Biochemist: What surface does this 66-residue minibinder cover on its target, a CdiI immunity protein domain-containing protein from Pectobacterium?

Target: MSMIDIGKEICVYLTFSSINNEVVEIENFIKIIVDESENIGVRKSAIDNLLSRCHPKWLGDYYIEGVTYQEWTNLISRFYCSLNKFKTKLKD

Starting binder: SRERRLVRNVSERFGLPEPVAERLVRSFLRVADSDLLEVPRAVMKKALRSKFGDLADDLVDFLMAQ

The predicted pose of the binder on its target:
């Protein structure tokens, strides 16, 4: 699954758990990350921001309806890995 | 109007209290109106299944048909 697909799934779960401010922020950073016309340093900083959110005391600390804690943390871990893969593909 | 119509329809069709239907409809519309999100039917059904059980599939199918 792509970084975008995993981010979409995270945002659906957050939305149905009423954590809407987090959704707005994640969506905004993903839009920056995928914008090929955006400055590469800005795109990398947006990736770093989302990487910092993939933490047990940030995204991992939300209560998410519809999934177990293990399912939720696995999804976050997959997002973390996909963000790192995307970051390594960005050229200097 | 569209939101109020959907809230009324969901409440009446599925026998849900209006505050419950309102919260569901608002969350659905936020997902449906997102530029970034394609509305993945299966993910939405999974997200709603713990709260609505067997109704989740029918709720998602109904809302997406609107």

Structural biologist: Mainly a helical face bearing Val12, Tyr13, Thr15 and Phe16, with charged residues around it. The binder covers it with its second and third helices and the loop between them. Every structure and binding outcome here comes from prediction, not measurement.

Biochemist: Hypothetically, would L24F make binding worse or better?

Structural biologist: Worse, by prediction. Leu24, in the binder's second helix, only grazes target Phe16. With phenylalanine there, no reliable bound arrangement emerges, perhaps because the ring lacks room.

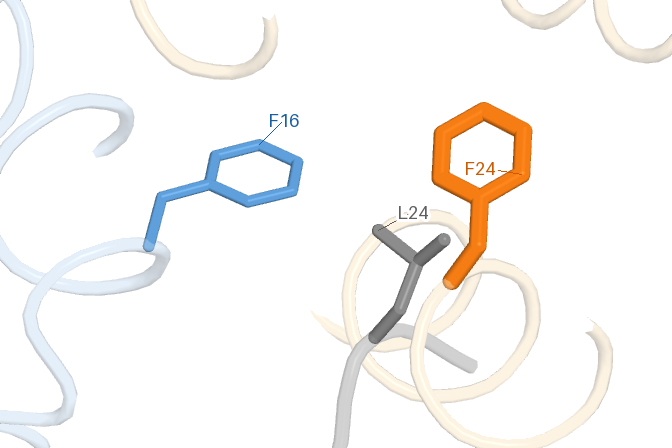
L24F beside target Phe16, with the old side chain gray, the new one orange and target residues blue. In every panel, a dashed line is a polar contact in that particular model; the text goes by what most predictions agree on, which may be fewer bonds.

Biochemist: Would R23N bind any differently from the current lead?

Structural biologist: Essentially no differently in the prediction, so the starting design stays. Binder Arg23 brushes target Ser18, while asparagine makes no lasting contact. Binder Arg30 also loses its hydrogen bond to target Asn20, apparently at little cost.

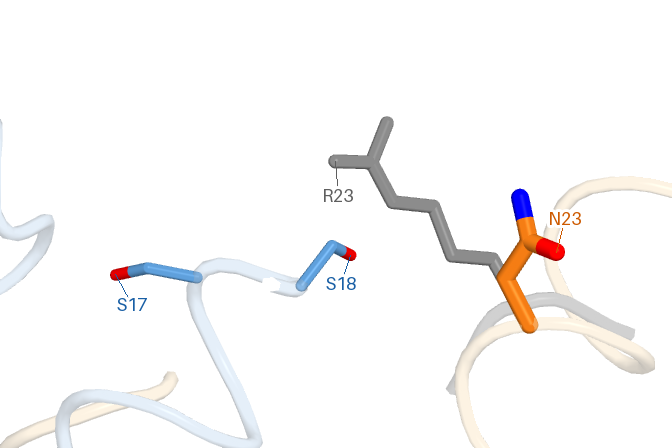
R23N with target Ser17 and Ser18.

Biochemist: Is binding preserved with D33E?

Structural biologist: Yes, predicted binding is essentially preserved, and the swap isn't kept. Neither acidic side chain steadily touches the target from this second-helix position.

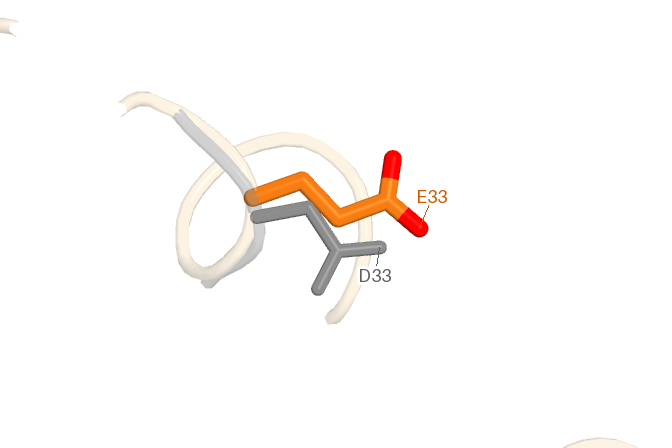
D33E, with no target residue near enough to draw.

Biochemist: Any binding penalty from L37A?

Structural biologist: None; it's a large predicted bonus, and this becomes the current lead. Alanine rests against target Lys8 from the binder's loop, as leucine does. Neighbouring Leu36 gains target Ile4, while binder Lys46 leaves target Tyr13 and binder Ser50 loses its hydrogen bond to the backbone of target Gly66. A smaller residue may let the loop settle better, though these contacts hardly explain so large a gain.

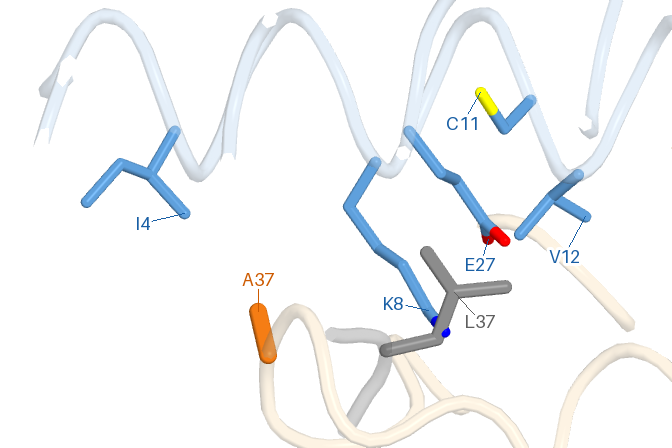
L37A with target Ile4, Lys8, Cys11, Val12 and Glu27.

Biochemist: Does R30Y disrupt association with the target?

Structural biologist: Yes, modelled association weakens. Arg30, in the binder's second helix, lies against target Thr15 and Asn20, hydrogen-bonding to the latter. Tyrosine instead meets target Val23 and hydrogen-bonds to Glu27, while binder Leu36 loses target Lys8. The new contacts seem a poor trade.

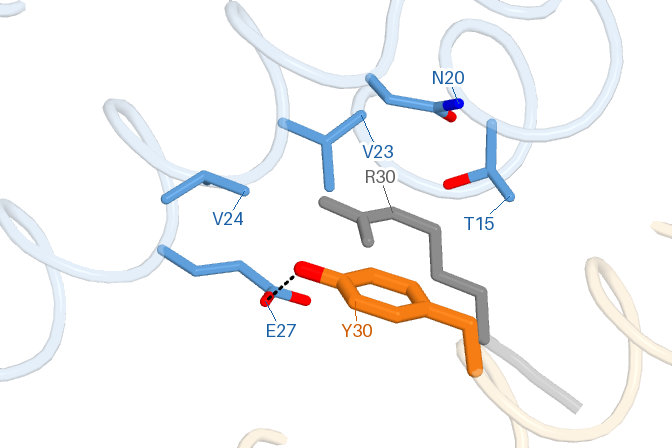
R30Y with target Thr15, Asn20, Val23, Val24 and Glu27.

Biochemist: Would L48A make for a worse binder or a better one?

Structural biologist: Worse, as computed. Leu48, in the binder's third helix, presses against target Phe16, which alanine scarcely reaches. Binder Pro40 also loses target Lys8 and Val12. Gains elsewhere apparently don't offset the thinner hydrophobic packing.

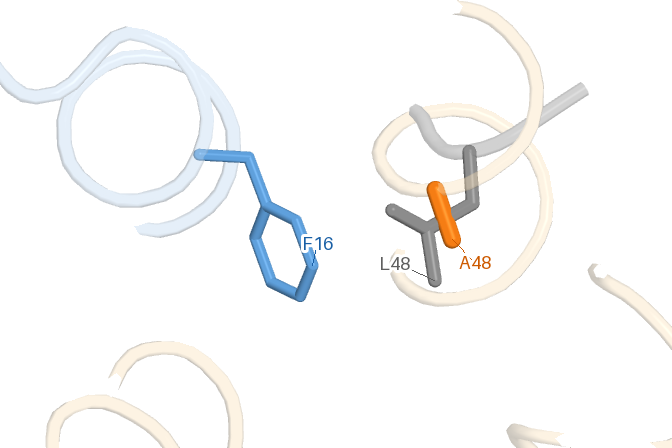
L48A beside target Phe16.

Biochemist: Would A37V bind any differently from the current lead?

Structural biologist: Yes, far more weakly, the prediction says. Valine keeps the loop against target Lys8, adds a backbone hydrogen bond to it and reaches target Ile4, so the contacts don't explain the loss. Alanine outperforms both valine and leucine, which suggests that small size matters here.

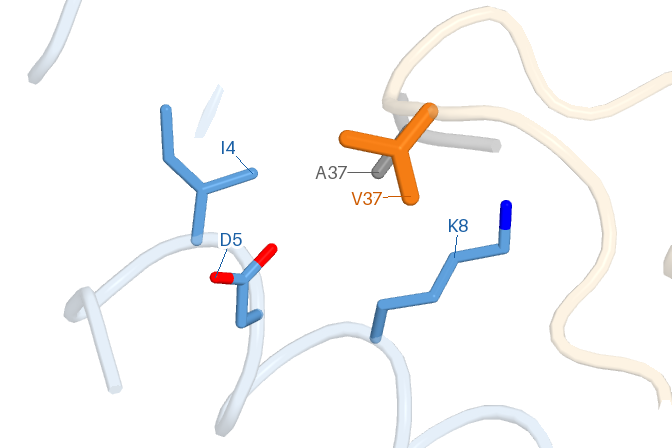
A37V with target Ile4, Asp5 and Lys8.

Biochemist: Is binding preserved in the R30F variant?

Structural biologist: No, it's predicted to fall sharply. The ring trades target Thr15 and Asn20 for Val23 and Val24, and binder Asp35 loses its salt bridge to target Lys31. Phenylalanine also lacks the hydroxyl that lets tyrosine hydrogen-bond, which may contribute to its larger loss.

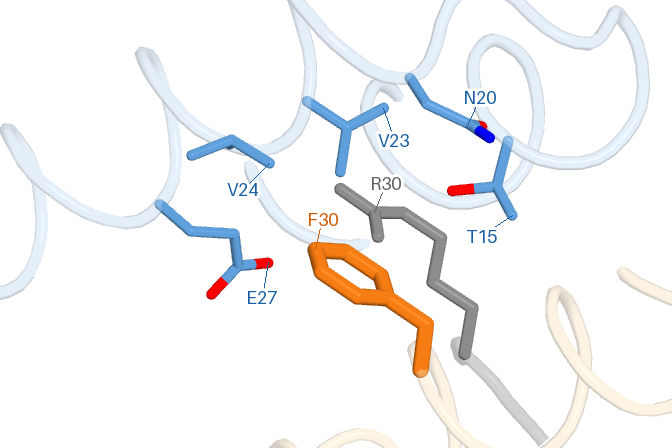
R30F with target Thr15, Asn20, Val23, Val24 and Glu27.

Biochemist: Any penalty from F28V in this round?

Structural biologist: Yes, a large predicted one. Phe28, in the binder's second helix, only skims target Phe16, whereas valine sits against it. Meanwhile binder Leu36 loses target Ile4 and meets Glu27. The binder's ring may matter more for supporting its own fold than for touching the target.

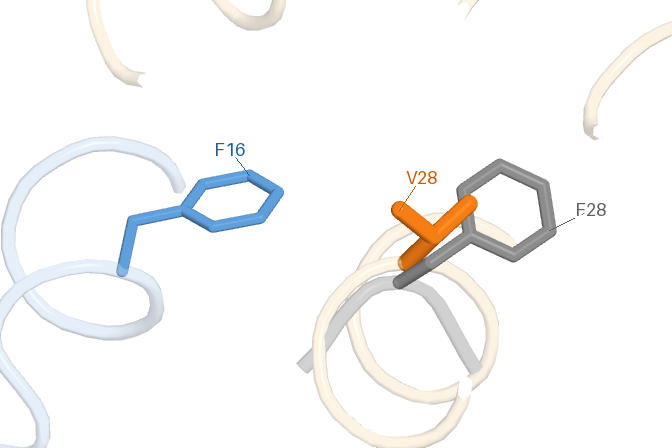
F28V beside target Phe16.

Biochemist: Does R30P disrupt the association?

Structural biologist: Yes, severely, in the model. Arginine's hold on target Thr15 and Asn20 gives way to a complex too uncertain to read. Proline lacks the backbone hydrogen that a helix uses for bonding, so it probably distorts the second helix.

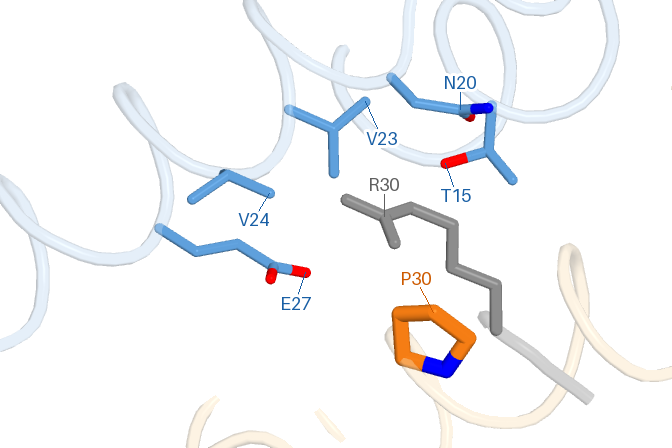
R30P with target Thr15, Asn20, Val23, Val24 and Glu27.

Biochemist: Hypothetically, is binding worse or better with K46P?

Structural biologist: Far worse, by prediction. Binder Lys46 touches target Val67 and forms a salt bridge with Glu71. With proline, the binder can't be placed reliably; losing the charge and straining the third helix could both contribute.

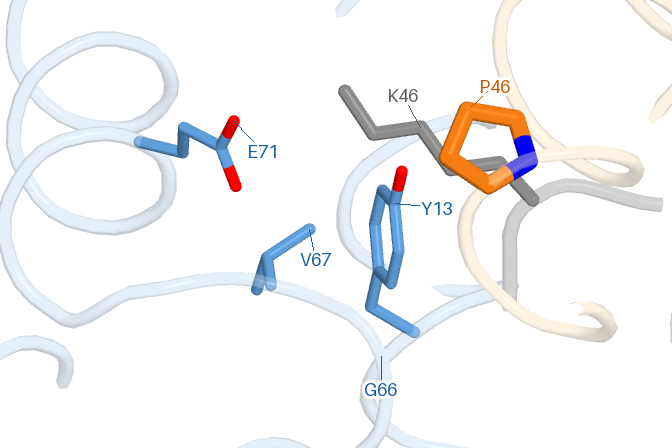
K46P with target Tyr13, Gly66, Val67 and Glu71.

Biochemist: Would V43Y change how strongly the current lead binds?

Structural biologist: Yes, it's expected to bind far more weakly. Val43, in the binder's third helix, nestles among target Glu9, Val12 and Tyr13. Tyrosine loses Tyr13, and binder Pro40 comes away from target Lys8 and Val12, suggesting that the ring is too bulky.

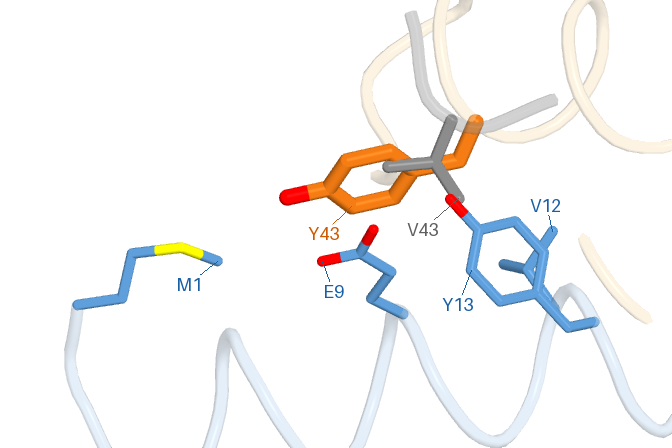
V43Y with target Met1, Glu9, Val12 and Tyr13.

Biochemist: Does binding hold up with A47N?

Structural biologist: No, computed binding drops steeply. Ala47, in the same helix, tucks against target Tyr13 and Phe16. Asparagine yields no trustworthy complex, plausibly because a larger, polar group fits badly against those rings.

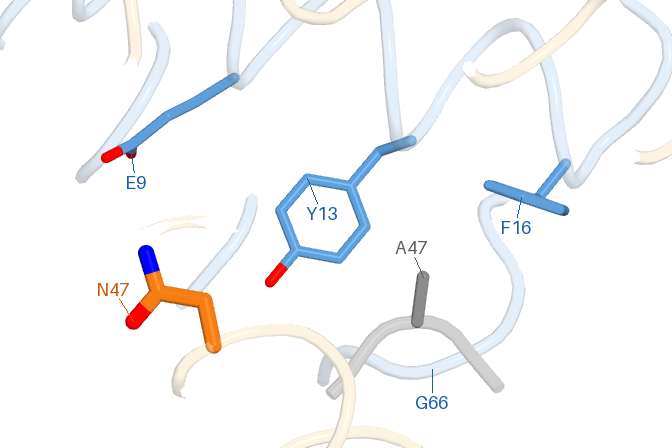
A47N laid onto the earlier design's pose, with target Glu9, Tyr13, Phe16 and Gly66.

Biochemist: Any binding cost to F28I?

Structural biologist: Yes, a heavy predicted cost. Binder Phe28 has just a glancing contact with target Phe16, yet isoleucine leaves the binder's placement uncertain. Like valine, it branches near the backbone and lacks a ring, so both may support this helix poorly.

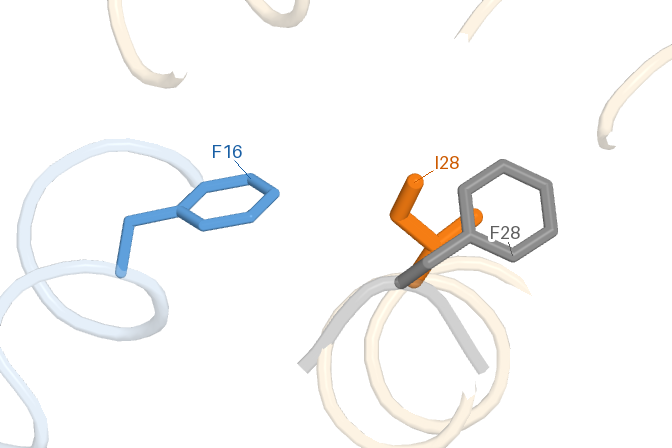
F28I beside target Phe16.

Biochemist: Does V31E disturb association with the target?

Structural biologist: Yes, predicted association suffers badly. Val31, in the binder's second helix, contacts target Val12, Thr15 and Phe16, and its backbone hydrogen-bonds to Lys8. Glutamate gives no dependable arrangement, probably because burying a charge on this largely nonpolar patch is costly.

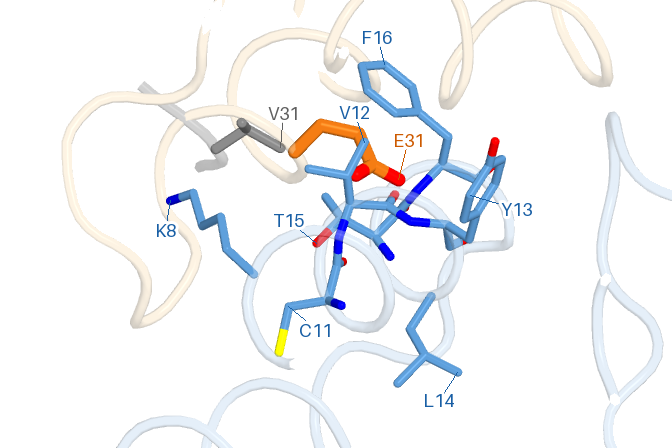
V31E laid onto the earlier design's pose, with target residues including Lys8, Val12, Thr15 and Phe16.

Biochemist: Would S27K make binding worse or better?

Structural biologist: Better, by prediction, and it becomes the current lead. Ser27, in the binder's second helix, touches target Phe16. Lysine keeps that contact, adds target Thr15 and hydrogen-bonds to Ser18, while binder Ser50 gains a hydrogen bond to target Glu65. Lysine's long hydrocarbon stem likely covers the patch while its amino group reaches the polar rim.

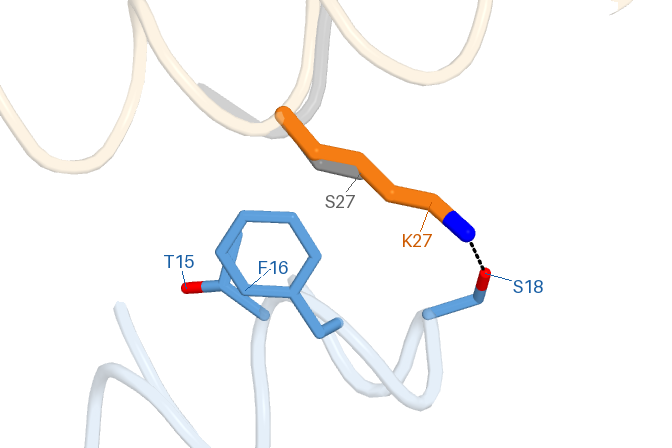
S27K with target Thr15, Phe16 and Ser18.

Biochemist: Which design comes out best overall?

Structural biologist: S27K+L37A, predicted to bind far better than the start, with a confidently modelled interface.

Its sequence: SRERRLVRNVSERFGLPEPVAERLVRKFLRVADSDLAEVPRAVMKKALRSKFGDLADDLVDFLMAQ

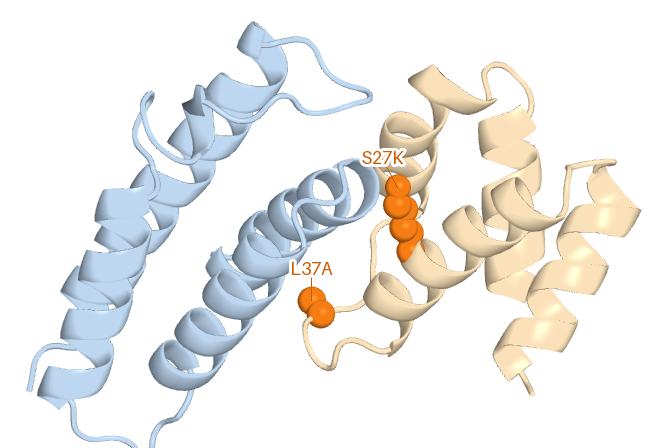
The whole final complex, target pale blue and binder pale orange, with the side chains changed by S27K+L37A as orange spheres.

Biochemist: So what does this target want from a binder?

Structural biologist: The predictions favor a snug nonpolar cover over target Val12, Tyr13 and Phe16: compact side chains at binder Val31, Val43 and Ala47, and longer ones at Leu48 and the untested Met44. At the rim, they favor long, flexible, polar-tipped residues, with binder Lys27 reaching target Ser18 and binder Arg30 lying along target Thr15 and Asn20. Binder Asp35 and Lys46 supply salt bridges to target Lys31 and Glu71, though no swap isolates their worth.

Within the binder, the predictions also favor a small Ala37 beside the well-packed Leu36, and keeping Leu24 and Phe28 despite their faint target contact. They argue against proline in the contacting helices, aromatic rings at positions 24, 30 and 43, a shortened side chain at 48, and larger polar or charged groups at 31 and 47.